The starting design is a nanobody that rests its three CDR loops and part of its framework against a largely helical surface of TorD, a cytoplasmic chaperone from Enterobacterales. Every structure and outcome here is computed, and none has been tested by experiment.

Target, possibly a single domain of the protein: MGKPMTTELSALKEAIALAGSQSELARRISKLTCTNVKQQQVWNWVNRSQKTPSKHVIAIESVTGVSRSKLRPDLYPS

Starting design: QVQLVESGGGLVQAGDSLTLSCAASGRTSSIVRLGWFRQHPGKEREFVASILASVDVTYYADSVKGRFTISRDDVKNMVYLQMNSLKPEDTAVYYCAALVITSTARPPEFEEYWGQGTQVTVSS

Predicted structure:
């Protein structure tokens, strides 16, 4: 049996799937924020931090529809 | 549709402060992000600052970080750029921009709207 995935990581992976890819999520965030988010940063969020960085939670909600309370329930309790 | 009108540009001296304003009208409830861009003579537009709608999440270009502050007034549909410690290198036409949601499908779709620009000139 594998370890259960955290709700934060599950929500981030849902956001990536809705965007279509890590590269597409990075492009959508970059368009919204006017910054240069790269695919490698998204890969690091998934594989190293295993959660959405706090500064991009609202941006990811805006460009994917995955709620801030699912992405970071510690920062945005429902 | 969204219309954007910038104001507050002018001629100032190096070290001065200036506040730019941008008034948004039309389908303003569909705006998801407001921002400021600038275009130096002979160059492409470059990002200056942005702010998300409904929350105070801001982003800045490195060249203006610590000197410029973006803010908004949701009641008046205004976005502001406070520019402190101005340098001759800040001389440019400053444009207000709005990113507008055009479809609420998952994932959403967006379109960008631009103002006509306001000139800022900083003399040494």

Numbering runs sequentially along each chain, with no antibody scheme. Substitutions are always in the binder, and target residues are labelled as such.

In CDR1, V32 and R33 lie against target L32, with R33 also hydrogen bonding to the target backbone. Framework F37 and F47 cover target C34. In CDR2, L52 and V55 meet target I58, and Y59 rests on target T33 and T35. CDR3 spans target L18, R28, V63 and T64, with salt bridges from R106 to target E14 and from E112 to target K31. Each candidate is made from, and compared with, the parent sequence, meaning the best design so far.

The first candidate is L34R/S50L/P108A. L34 in CDR1 has no stable contact, S50 in CDR2 hydrogen bonds to the backbone of target T33, and P108 in CDR3 touches target V63 and T64 while its backbone bonds to target R28. The candidate outperforms the start in silico and becomes the parent sequence. R34 also makes no lasting contact, L50 lies against target T33 and C34, and A108 touches target R28, with backbone hydrogen bonds to target E24 and R27. Elsewhere, V57 reaches target I58, Y59 bonds to target H56 and I101 meets target V63, while R106 leaves target E14 and L18. This comparison alone cannot apportion the credit.

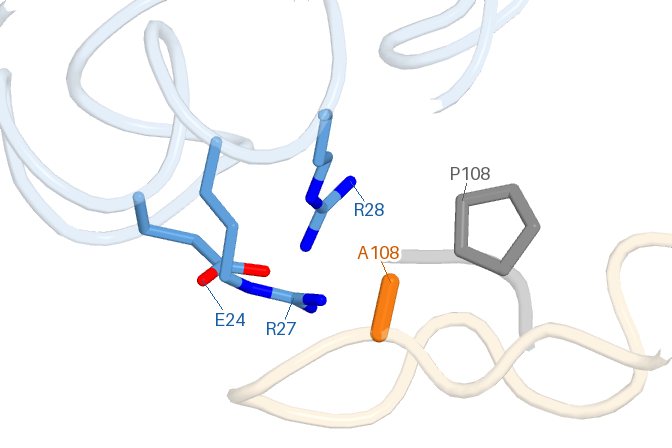
P108A near target E24, R27 and R28, with the old binder laid onto the new pose, the old side chain gray, the new one orange and target residues blue. Only one of the repeated predictions is pictured each time, with dashes for its possible hydrogen bonds; a bond that most other predictions lack is treated as absent in the text.

Next, I101W enlarges a CDR3 residue that touches target V63. It underperforms the parent sequence in silico. Tryptophan keeps that contact, but R106 loses its hold on target L18 and A19. The bulky ring may disturb how the rest of the loop settles.

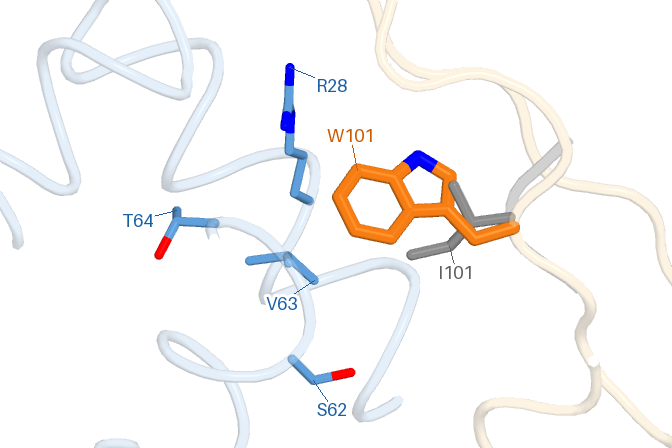
I101W with target R28, S62, V63 and T64.

Y59F/A108V/F110L changes CDR2 and CDR3 together. Y59 touches target T33, T35 and H56, and hydrogen bonds to target H56 and the backbone of target K55. A108 sits at target E24, R27 and R28, and F110 lies against target R28 and K31. In silico, the combination underperforms by a wide margin. F59 retains only target T33, V108 and L110 retain only target R28, and R106 loses contacts too. Removing the tyrosine hydroxyl plausibly costs its hydrogen bonds, though any of the substitutions could contribute.

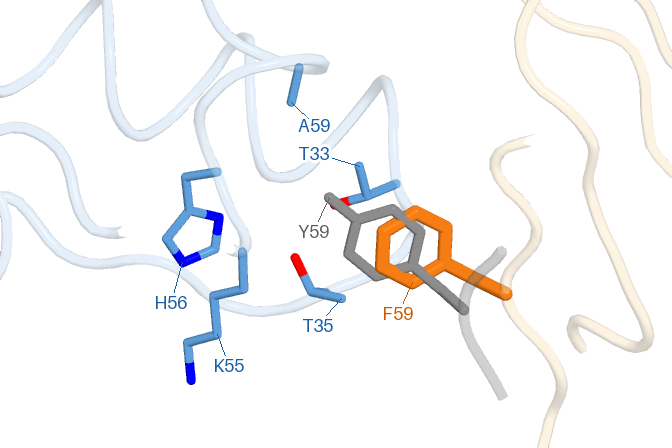
Y59F with target T33, T35, K55, H56 and A59.

L50S restores the original serine where leucine covers target T33 and C34. The reversion underperforms in silico. Serine regains its bond to the backbone of target T33 and still touches target C34, but the contacts that V57, Y59 and I101 gained in the first candidate disappear. This isolates a benefit of leucine, whose nonpolar bulk seems to seat the neighbouring residues better.

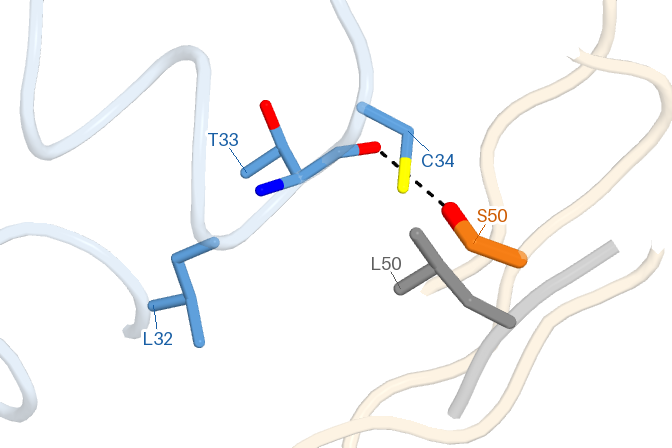
L50S with target L32, T33 and C34.

S29D adds a negative charge at a CDR1 position with no stable target contact. The candidate performs on a par with the parent sequence in silico and is not carried forward. Aspartate finds no partner either, probably because it lies too far from the target.

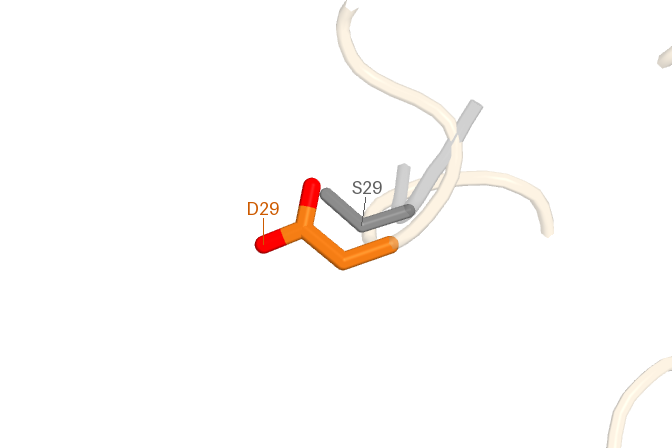
S29D, with no target residue close enough to be drawn.

L52E/Y59L/A108F replaces the leucine touching target L32, I58 and A59, the tyrosine bonded to target K55 and H56, and the alanine beside target R28. It underperforms severely in silico. No reliable binding pose emerges, so the new contacts cannot be read. A charge on a nonpolar patch, lost hydrogen bonds and a large ring in place of a methyl group are all possible causes.

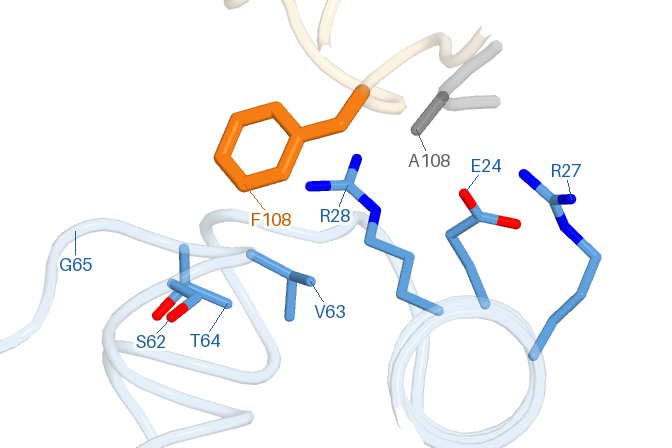
A108F near target E24, R27, R28 and S62 to G65, with the variant laid onto the earlier design's pose.

Y59I alters only the tyrosine that spans target T33, T35, K55 and H56. Against the parent sequence, it underperforms in silico. Isoleucine touches just target T33. It is shorter and has no hydroxyl, which likely explains why the more distant contacts and the hydrogen bonds vanish.

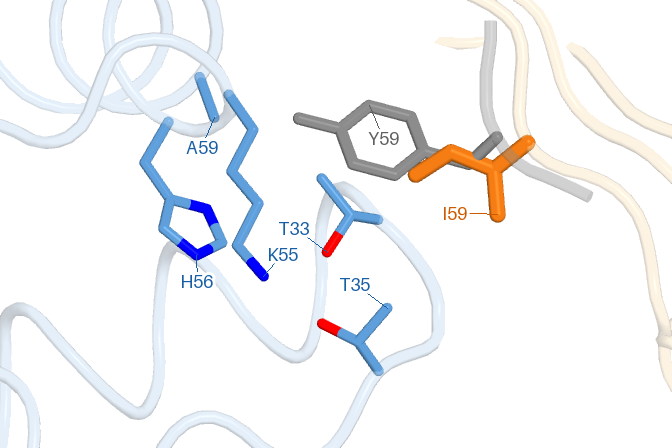
Y59I with target T33, T35, K55, H56 and A59.

With L50P, proline replaces the leucine over target T33 and C34. This candidate heavily underperforms in silico, and its placement on the target is uncertain. Proline lacks a backbone NH and may distort the strand leading into CDR2, besides giving up leucine's reach.

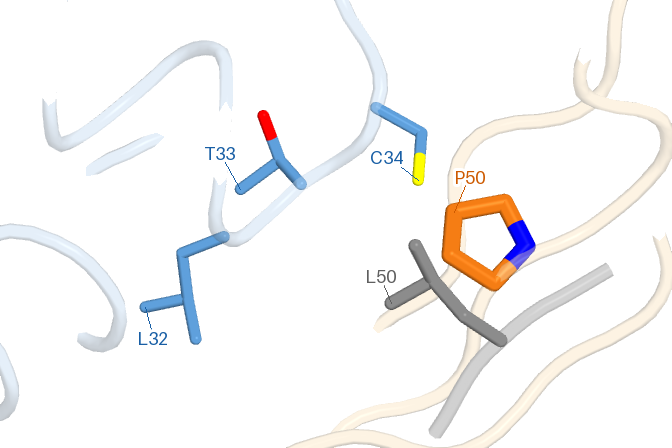
L50P with target L32, T33 and C34.

F110Y adds a hydroxyl to the ring lying against target R28 and K31. The result underperforms in silico. Y110 only grazes target R27 and R28, while L52 and V55 lose target I58 and Y59 loses target T35. The polar tip may fit poorly here, displacing the ring and tilting the binder.

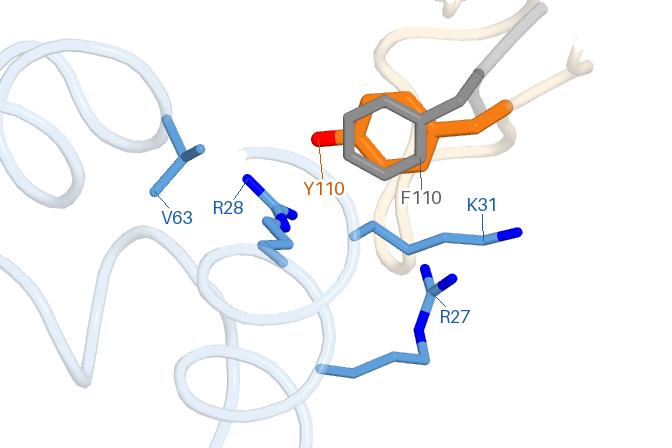
F110Y with target R27, R28, K31 and V63.

I101P puts proline in place of the isoleucine touching target V63. It outperforms the parent sequence by a wide margin in silico and takes over that role. The pose shifts, and P101 itself has no persistent target contact. R106 now lies against target T64 and G65, and P107 reaches target A19, while V32 and L52 leave target L32 and L99 leaves target K31. The benefit is probably indirect: proline restricts the backbone and may hold CDR3 in a shape that fits better.

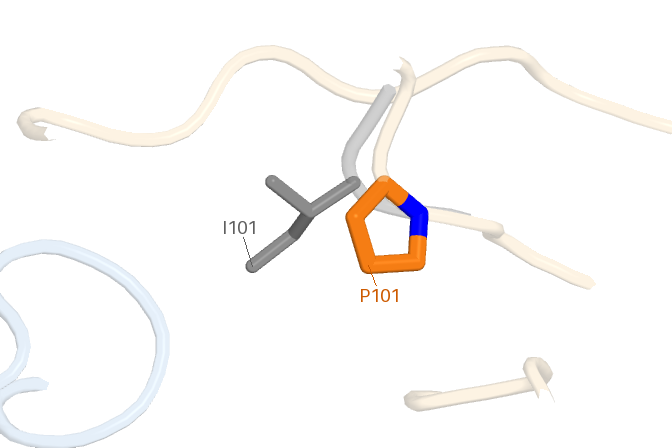
I101P, with the old binder laid onto the new pose and no target residue close enough to be drawn.

R33W/Y59W/A108G involves all three loops. R33 touches target L32 and bonds to its backbone, and Y59 spans target T33, T35, K55 and H56. A108 now rests on target V63, with backbone hydrogen bonds to that residue and target R28. The candidate underperforms sharply in silico and yields no dependable pose. The tryptophans may crowd the interface and glycine may loosen CDR3, but these effects cannot be separated here.

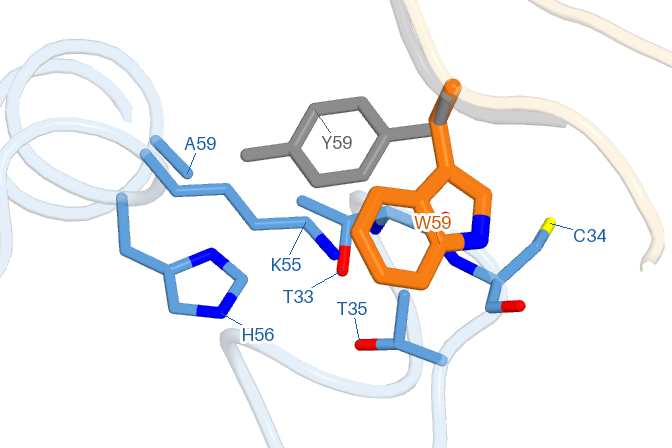
Y59W near target T33 to T35, K55, H56 and A59, with the variant laid onto the earlier design's pose.

R33G removes the side chain that lies along target L32 and bonds to its backbone. In silico it underperforms by a large amount. Glycine makes no stable contact, L50 loses target C34 and R106 loses target G65, although F110 gains target S62. Arginine's long chain and hydrogen-bonding tip appear to anchor this part of the interface.

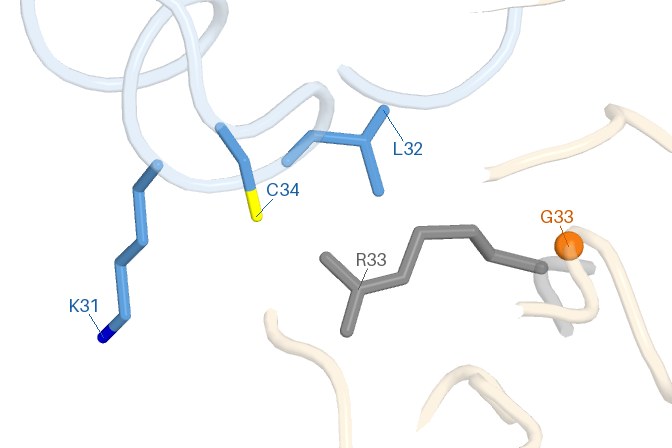
R33G with target K31, L32 and C34.

In L50S/P107V/E109K, the outgoing leucine covers target T33 and C34, the proline touches target A19 and R28, and the glutamate forms a salt bridge with target R28. Together the substitutions underperform greatly in silico. S50 bonds to the backbone of target T33 and V107 adds target L18, but K109 only brushes target R28, and Y59 loses target H56. Turning a salt bridge into a meeting of like charges is a likely cost, though it is not tested alone.

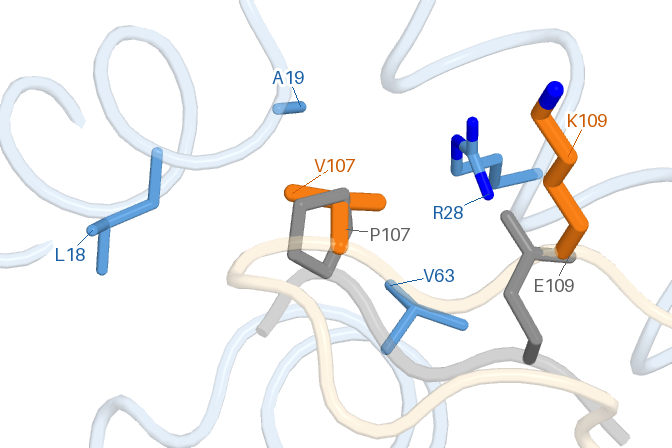
P107V and E109K with target L18, A19, R28 and V63.

L50S now comes by itself in the P101 background, again replacing the leucine on target T33 and C34. It underperforms in silico, though by less than the preceding combination. Serine bonds to the backbone of target T33, and a few contacts return around target K31, L32 and C34. However, L52 loses target A59 and Y59 loses its bond to target H56. Leucine seems to support the CDR2 contacts in both poses.

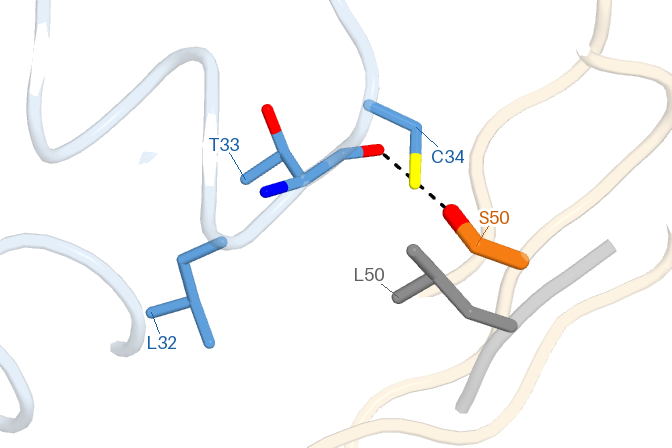
L50S in the P101 background, with target L32, T33 and C34.

Y59W, on its own, enlarges the ring that hydrogen bonds to target K55 and H56. The candidate underperforms the parent sequence substantially in silico. Tryptophan still touches target T33, T35 and K55, but makes neither hydrogen bond and loses target H56. R33 and L52 also lose contacts. As isoleucine fell short too, the site appears to need tyrosine's particular shape and hydroxyl.

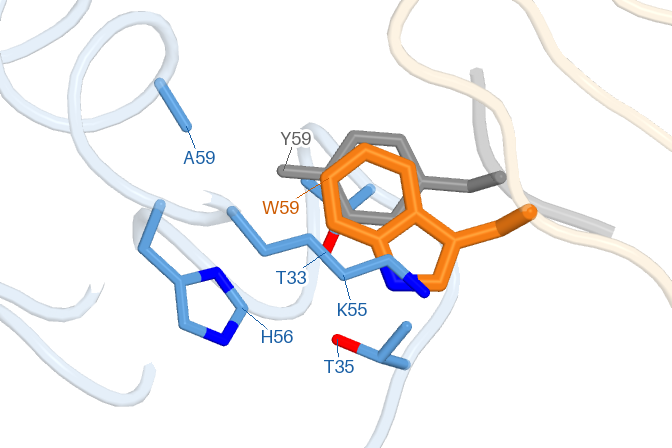
Y59W with target T33, T35, K55, H56 and A59.

L50H/S54Y/E109Q replaces the leucine on target T33 and C34, a CDR2 serine that skims target R68, and the glutamate paired with target R28. It underperforms badly in silico, with no trustworthy pose to inspect. A polar ring at position 50 and the loss of charge at 109 are plausible liabilities, while the role of Y54 is unknown.

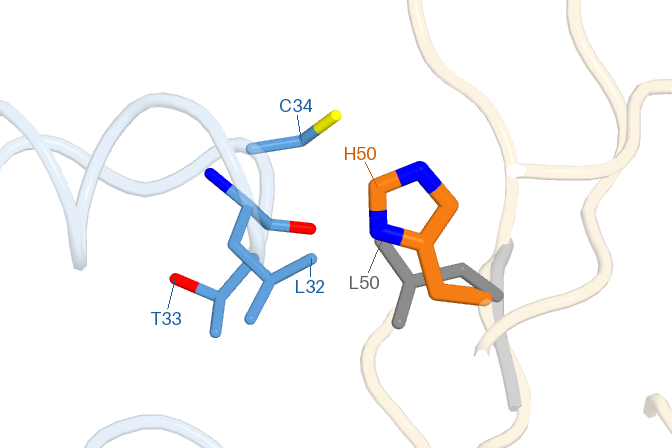
L50H near target L32, T33 and C34, with the variant laid onto the earlier design's pose.

L52F places an aromatic ring where leucine touches target I58 and A59. It outperforms in silico and is adopted as the parent sequence. Phenylalanine keeps both contacts and extends to target L32 and T33. The larger nonpolar surface probably fills the space between these two target helices more completely.

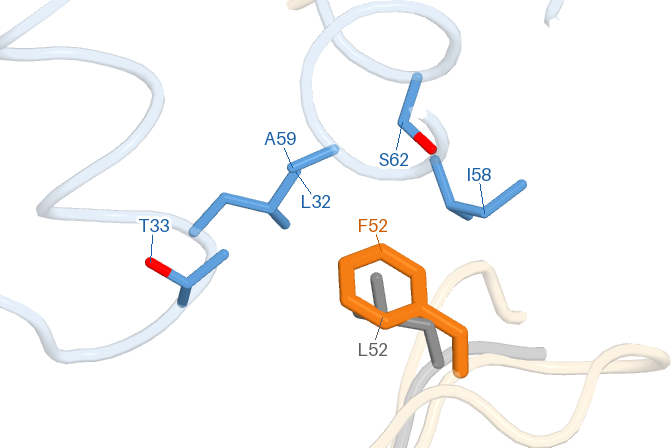
L52F with target L32, T33, I58, A59 and S62.

A108H enlarges the alanine that rests on target V63 and bonds through its backbone to target R28 and V63. In silico, this candidate underperforms the parent sequence. Histidine touches both residues and hydrogen bonds to target R28, but the backbone bond to target V63 is gone. R106 also loses target T64 and G65, and P107 loses target A19. The ring likely keeps the loop from lying close to the target.

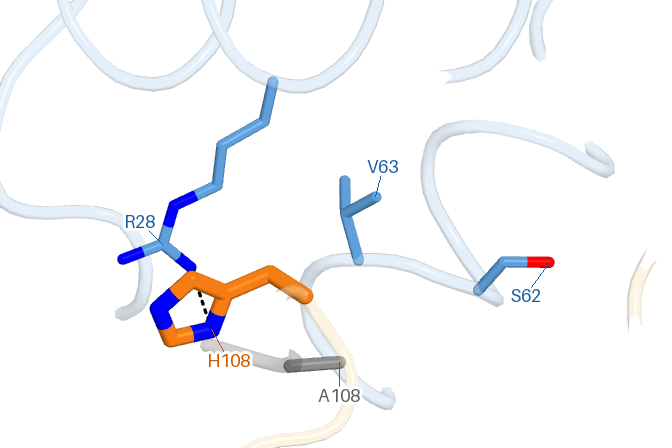
A108H with target R28, S62 and V63.

The best design overall carries L34R/S50L/L52F/I101P/P108A. It far outperforms the start in silico, and its interface is predicted with confidence.

Final design: QVQLVESGGGLVQAGDSLTLSCAASGRTSSIVRRGWFRQHPGKEREFVALIFASVDVTYYADSVKGRFTISRDDVKNMVYLQMNSLKPEDTAVYYCAALVPTSTARPAEFEEYWGQGTQVTVSS

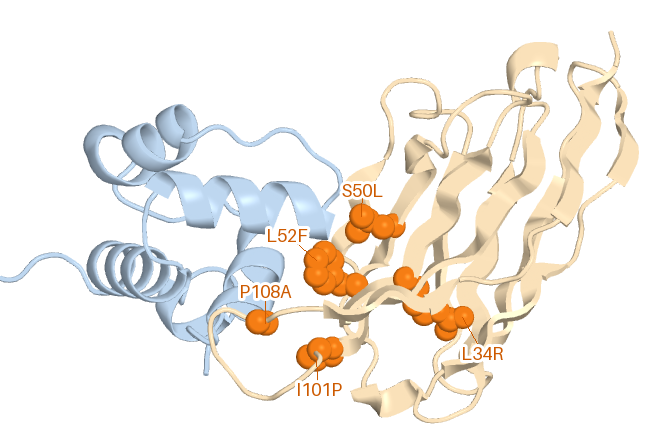
The whole final complex, with the target pale blue, the binder pale orange and the side chains that differ from the start as orange spheres.

The predictions favor a binder that covers target L32, T33, C34, I58 and A59 with nonpolar side chains: leucine at 50 and phenylalanine at 52, supported by F37, F47, V55 and V57. Alongside these, they favor arginine at 33 for the backbone of target L32, and tyrosine at 59 for hydrogen bonds to target K55 and H56.

In CDR3, they favor proline at 101, apparently for loop shape, with R106 and P107 lying against target T64, G65, A19 and R28. A small residue such as alanine at 108 seems to let the backbone approach target V63, and F110 meets target L32 and S62. E109 supplies a negative charge for target R28, although its value is never isolated, and neither is that of R34.

The substitutions to avoid, on these predictions, are serine or proline at 50, glycine at 33, isoleucine or tryptophan at 59, tryptophan at 101, histidine at 108 and tyrosine at 110. Extra bulk is favored where it reaches more nonpolar target surface, as at 52, and disfavored where it displaces hydrogen bonds or neighbouring contacts.